# Shaping a minibinder for a Roadblock/LAMTOR2 domain

The target is a Roadblock/LAMTOR2 domain-containing protein, possibly just one domain of it.

Target sequence: MKLGVLRTQPGIVAGVLVGPDGLPLEMVGDGDVLAAELAELRHWIDRTTERLQAGRVTRIAFTSEKLEVVALASGDYVLGAAVARGLDTRPMQQALAKLALEVFDLPATEGL

The site combines a helical face with a neighbouring strand. A 76-residue minibinder lays its own helix across that face and pairs its fourth strand with the target's.

Starting binder: MKTLFIFFVDRDGNQRLIAKRTVDISSDEEAFERARELLEYIADNPEKFRVNLKKIIIISDDGPVTLIIELDRPLQ

Folding the sequences together gives this model.
Amino acid sequence: MKLGVLRTQPGIVAGVLVGPDGLPLEMVGDGDVLAAELAELRHWIDRTTERLQAGRVTRIAFTSEKLEVVALASGDYVLGAAVARGLDTRPMQQALAKLALEVFDLPATEGL
Amino acid sequence: MKTLFIFFVDRDGNQRLIAKRTVDISSDEEAFERARELLEYIADNPEKFRVNLKKIIIISDDGPVTLIIELDRPLQ
């Protein structure tokens, strides 16, 4: 529902909102694998930054063979999207930032 | 085969090469797994890597694999 705007981004492959327990709360497109990978990656980042006594993750950008992935994190939530590699990611990043204003107001213990 | 380089950027803006690893990556799923393993290595060696950290950057020597992790300021 809230992620619907991501469907219109050029080259969109997937969009996800991952909740406090690591489960996807919303998905668009081909989001199952993206949700699992972001949740696991966020978990290991948090462990790493805790062990280093560093701050908390706010943004993840990942480029691979076929994908450009950007994710924003606040509290226990991760909001991410993937587009086909080679595209300008700034429009997708701007859409994520706008969505973050809405979704990061969600209660930490809210049911799905 | 790819060589992955790990850089730290501290909050004073200093960038350091922390480690490098030669790995096989043939899919996006493997790229995610290699990034996770590098983070696990860092987490297992905190006294070696503790700095006033702003970013972690993992890049491949030949592209396209790149992972950039940005951090907020530590609480308290």

Every structure and outcome here is computed, and none has been confirmed by experiment. Each variant is built on, and compared with, the working design, meaning the best so far. All changes are to the binder.

## The helix and the surfaces beside it

Which way does predicted affinity move with p.Asp28Gln, p.Pro46Ala and p.Leu53Glu?

Result: Sharply downward. Gln28 still touches target Ser64 but lacks the aspartate's hydrogen bonds to it and the nearby backbone. In the binder's loop, Ala46 lets go of target Arg51, and Glu53 of target Ala54. With contacts lost in three places, no single change can be blamed.

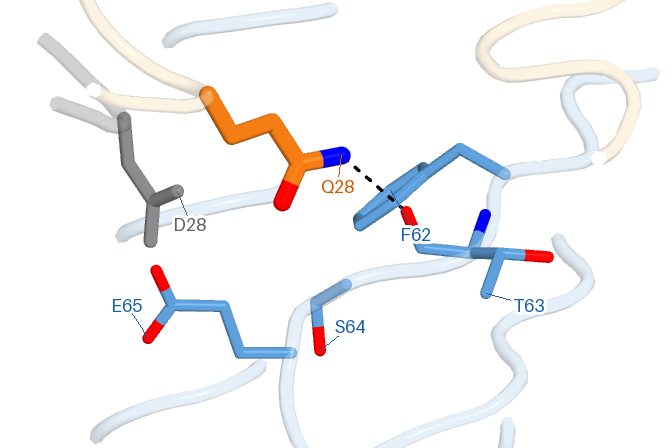
The p.Asp28Gln change near target Phe62, Ser64 and Glu65, with the old binder overlaid on the new pose, the old side chain gray, the new one orange and target residues blue. Only one of the repeated predictions is pictured each time, with dashes for its possible hydrogen bonds; the discussion ignores those that don't recur across predictions.

What do p.Glu40Gln and p.Leu71Ala do to recognition of the target?

Result: Predicted recognition suffers. On the helix, Gln40 trades packing against target Trp44 for a hydrogen bond to target Arg47. On the strand, Leu71 reaches target Thr49, Arg56 and Val57, whereas Ala71 meets only Thr49 and Ala54. The short side chain may leave this hollow underfilled.

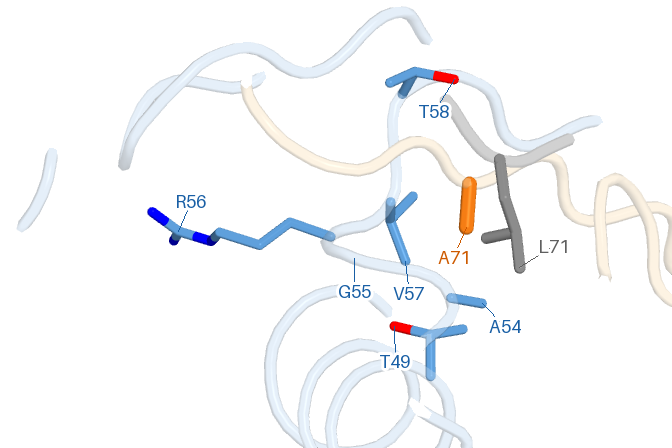
The p.Leu71Ala change among target Thr49, Ala54, Arg56 and Val57.

Gain, loss or no change from p.Phe8His and p.Leu53Ala?

Result: A large predicted loss, with no reliable placement of the binder. In the working design, Phe8 on the first strand rests on target Leu52, and Leu53 on target Ala54. A more polar ring and a smaller side chain plausibly weaken this nonpolar patch.

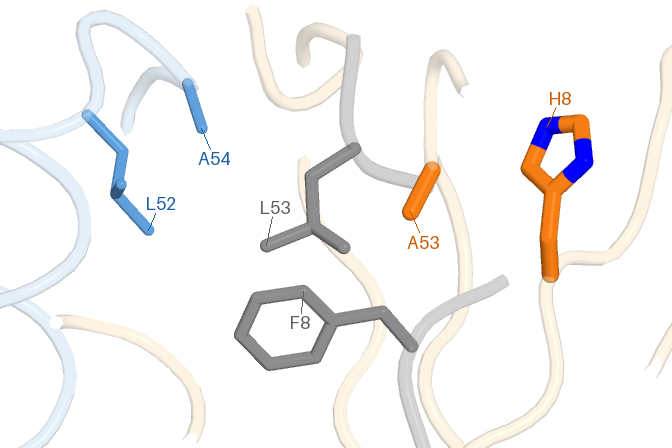
The p.Phe8His and p.Leu53Ala changes beside target Leu52 and Ala54.

## The loop facing Arg85 and the strand beyond

Does the variant with p.Ala35His and p.Pro64Asn bind less or more avidly than the working design?

Result: More avidly, by prediction, so both changes carry forward. His35 reaches from the helix to target Phe62, where alanine makes no lasting contact. In the loop, Pro64 only leans on target Ser64, Glu65 and Arg85, while Asn64 hydrogen-bonds to Arg85 through both backbone and side chain. Either addition could account for the gain.

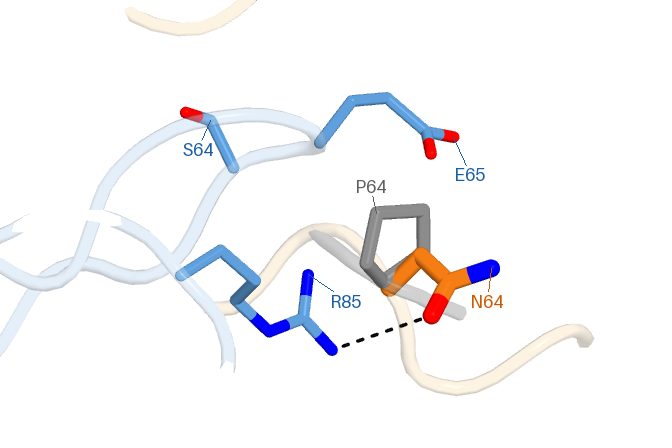
The p.Pro64Asn change near target Ser64, Glu65 and Arg85.

Where does predicted affinity go with p.Ile69Met, p.Glu70Asp, p.Leu71Tyr and p.Pro74Met?

Result: Far downward, and the docking becomes uncertain. In the working design, Ile69 packs against target Ile45 and Val57, Glu70 forms a salt bridge with target Arg59, Leu71 fills its hollow, and Pro74 covers target Ala54 and Gly55. A shorter acid and reshaped nonpolar groups may spoil this close fit.

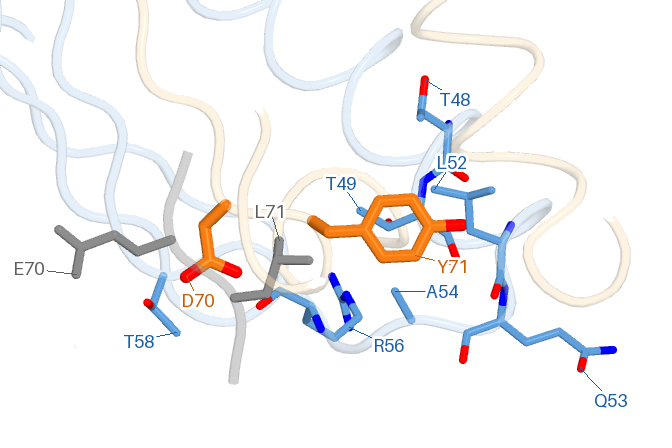
The p.Glu70Asp and p.Leu71Tyr changes overlaid on the earlier pose, near target Thr49, Leu52, Arg56 and Thr58.

How do p.Glu40Ile and p.Asn64Arg affect recognition?

Result: It weakens in the model. Ile40 keeps the contact with target Trp44. Arg64 gains a salt bridge with target Glu68, but gives up the hydrogen bonds to target Arg85 and brings a positive charge close to it. The new bridge may not repay those costs.

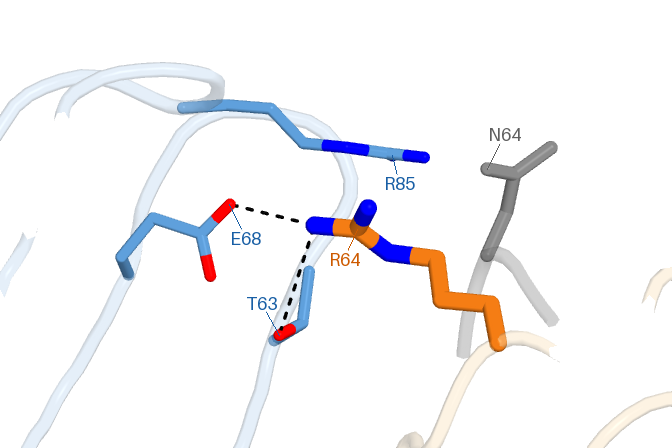
The p.Asn64Arg change near target Thr63, Glu68 and Arg85, with the old binder overlaid on the new pose.

Is there a gain, a loss or no change with p.Phe32Thr and p.Asp72Arg?

Result: Essentially no predicted change, and the working design stands. Phe32 on the helix packs against target Glu37 and Leu41, while Thr32 only grazes Glu37. Just past the strand, Arg72 keeps the backbone pairing with target Arg56, which may explain why reversing its charge is tolerated.

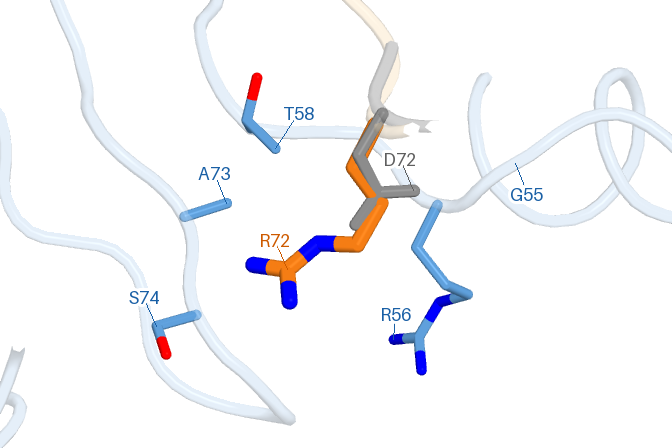
The p.Asp72Arg change beside target Gly55, Arg56 and Thr58.

## The strand pairing and the helix alongside it

Would you expect p.Thr66Gly with p.Ile68Thr to bind less or more avidly?

Result: More avidly, in the prediction, and both are kept. Gly66 loses its side-chain contacts with target Thr63 but retains the backbone hydrogen bond, and Thr68 pairs with target Ala61 just as isoleucine does. Binder Ala43 gains a contact with target Arg51, yet the contacts offer no clear explanation.

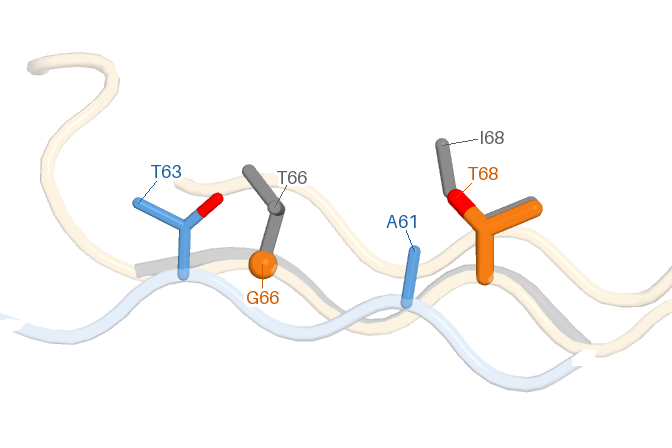
The p.Thr66Gly and p.Ile68Thr changes opposite target Ala61 and Thr63.

In which direction do p.Glu29Arg, p.Glu40Arg, p.Asn52Asp and p.Gly66Ser move affinity?

Result: Upward, as modelled, and all four join the working design. Ser66 restores a side-chain hydrogen bond to target Thr63. Arg29 now brushes target Glu37, Arg40 still lies against target Trp44, and loop position 52 stays out of contact. The arginines may suit the target's acidic Glu37 and Glu40, though neither forms a salt bridge.

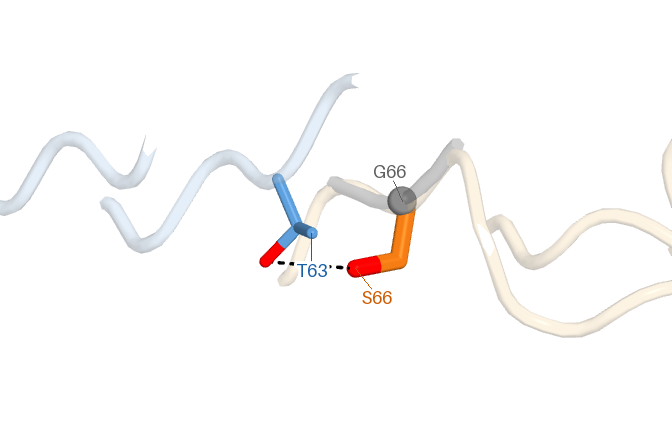
The p.Gly66Ser change beside target Thr63.

Can you work out how p.Leu39Phe, p.Asn64Gln, p.Thr68Val and p.Leu75Phe affect recognition?

Result: Predicted recognition declines. Phe39 keeps leucine's contacts with target Trp44, Ile45 and Thr48 and adds Leu41, but binder His35 loses target Phe62, perhaps through crowding. The longer Gln64 retains only its backbone hydrogen bond to target Arg85. Val68 pairs as before, and position 75 remains off the interface.

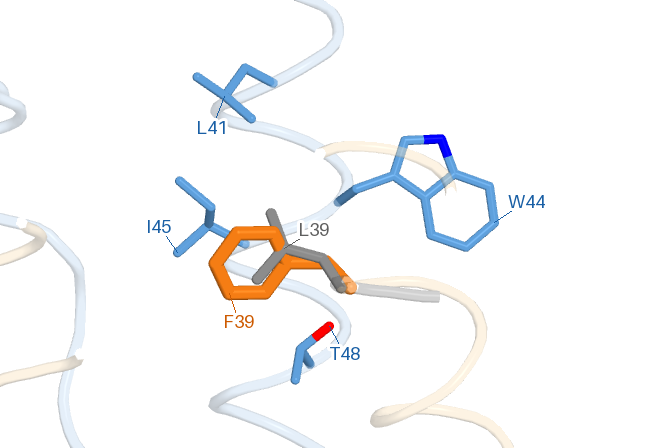
The p.Leu39Phe change among target Leu41, Trp44, Ile45 and Thr48.

## The two ends of the interface

Do p.Arg29Ser and p.Asp72Thr bring a gain, a loss or no change?

Result: No appreciable change is predicted, and neither is adopted. Ser29 turns a glancing contact with target Glu37 into a hydrogen bond. Thr72 loses side-chain packing but keeps its hydrogen bonds to target Arg56, again suggesting that the backbone matters most here.

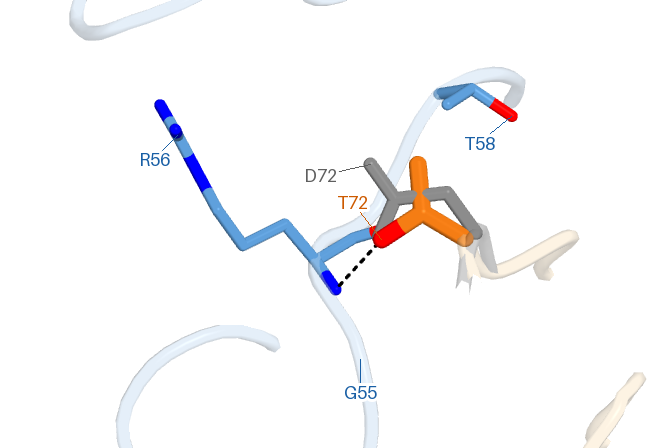
The p.Asp72Thr change beside target Gly55, Arg56 and Thr58.

With p.Phe49Trp and p.Leu71Lys, is binding less or more avid?

Result: Much less avid by prediction, and no dependable complex emerges. Loop residue Phe49 only skims target Leu52 in the working design, whereas Leu71 nestles among target Thr49, Gly55, Arg56 and Val57. Burying a charge there is probably costly, although the bulky tryptophan could also contribute.

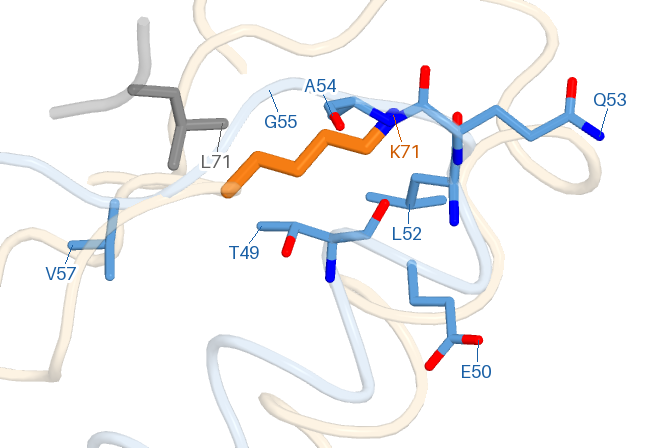
The p.Leu71Lys change overlaid on the earlier pose, near target Thr49, Leu52, Gly55 and Val57.

Which way does affinity shift with p.Asp28Ser, p.Arg29Lys, p.Ala43Lys and p.Leu67Val?

Result: Steeply downward in the model. Ser28 and Lys29 make no lasting target contact, and Lys43 swaps alanine's packing on target Arg47 and Thr48 for a light touch on Arg51. On the strand, Val67 keeps target Phe62 but loses Leu41. Binder Ala31 and Phe32 also leave Phe62, suggesting that the helix sits differently.

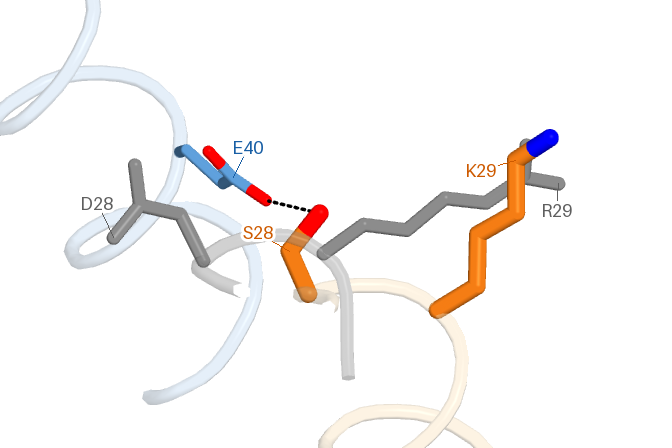
The p.Asp28Ser and p.Arg29Lys changes with target Glu40, the old binder overlaid on the new pose.

What happens to recognition with p.Asp28Ala, p.Val51Ala and p.Arg73Glu?

Result: Predicted recognition improves, and all three carry forward. Ala28 gives up hydrogen bonds to target Ser64 and Lys66 and packs against target Phe62, so those bonds appear dispensable. In the loops, Ala51 now grazes target Leu52, and Glu73 skims target Gly55 as arginine does. Binder Lys2 also regains a salt bridge with target Glu65, leaving several possible sources of the gain.

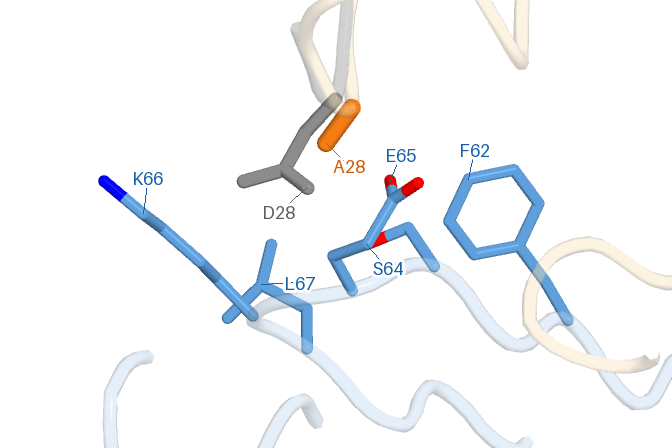
The p.Asp28Ala change near target Phe62, Ser64, Glu65 and Lys66.

Gain, loss or no change for p.Leu53Tyr with p.Ser66Pro?

Result: A heavy predicted loss. Tyr53 contacts target Leu52 in place of Ala54. Pro66 keeps a backbone hydrogen bond with target Thr63, but proline has no amide hydrogen to donate and may distort the strand. Binder Ala28 and Ala31 both lose target Phe62.

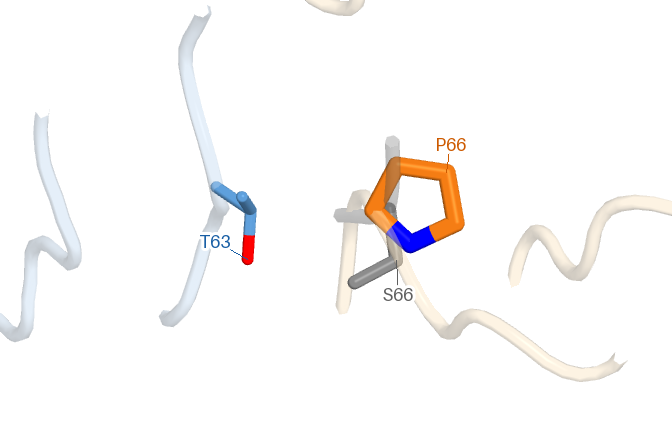
The p.Ser66Pro change opposite target Thr63.

Is the variant with p.Phe49Tyr and p.Pro74Thr a less or more avid binder?

Result: About equally avid by prediction, so the working design stays. Tyr49 skims target Leu52 just as phenylalanine does, and Thr74 keeps target Ala54 while releasing Gly55. Binder Leu53 also slips off Ala54, so that contact alone seems unlikely to explain the earlier losses involving position 53.

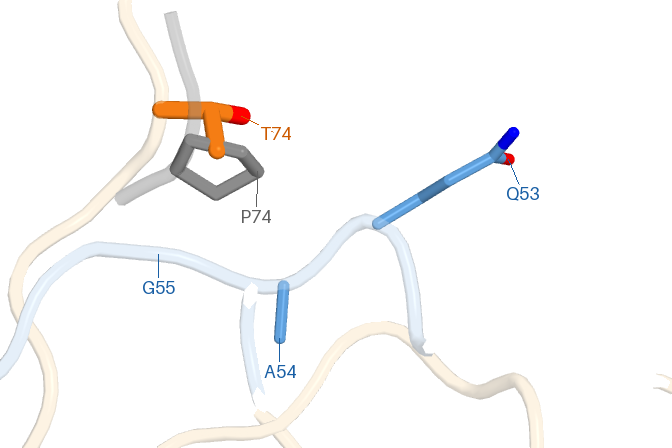
The p.Pro74Thr change beside target Gln53, Ala54 and Gly55.

## What this target asks of a binder

The best design carries p.Asp28Ala, p.Glu29Arg, p.Ala35His, p.Glu40Arg, p.Val51Ala, p.Asn52Asp, p.Pro64Asn, p.Thr66Ser, p.Ile68Thr and p.Arg73Glu. It is predicted to bind far better than the starting binder, with a confidently modelled interface.

Final binder: MKTLFIFFVDRDGNQRLIAKRTVDISSAREAFERHRELLRYIADNPEKFRADLKKIIIISDDGNVSLTIELDEPLQ

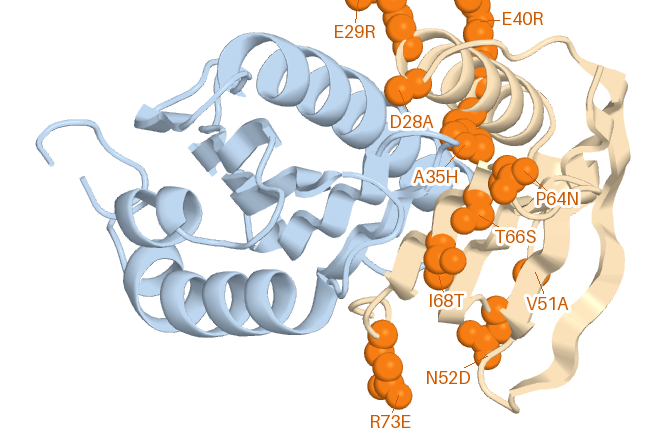
The whole final complex, with the target pale blue, the binder pale orange and side chains that differ from the start as orange spheres.

The predictions favor a binder whose residues 66 to 72 pair backbone to backbone with the target from Thr63 to Arg56. Aliphatic Leu67, Ile69 and Leu71 fill the space beside the target's helix, while acidic Glu70 meets target Arg59. On the binder's helix, they favor Ala28, Ala31 and His35 around target Phe62, Leu39 and Arg40 against target Trp44, and a small Ala43 by target Thr48. Nonpolar Phe8 and Leu53 cover target Leu52 and Ala54, and a short, neutral Asn64 suits target Arg85. Binder positions 29, 32, 49, 72 and 74 each accept at least one alternative.

Because changes always arrive in groups, the warnings are inferences too. The predictions discourage shrinking, enlarging or charging Leu71, replacing Leu53, lengthening Asn64, putting a long side chain at position 43, or placing proline in the paired strand.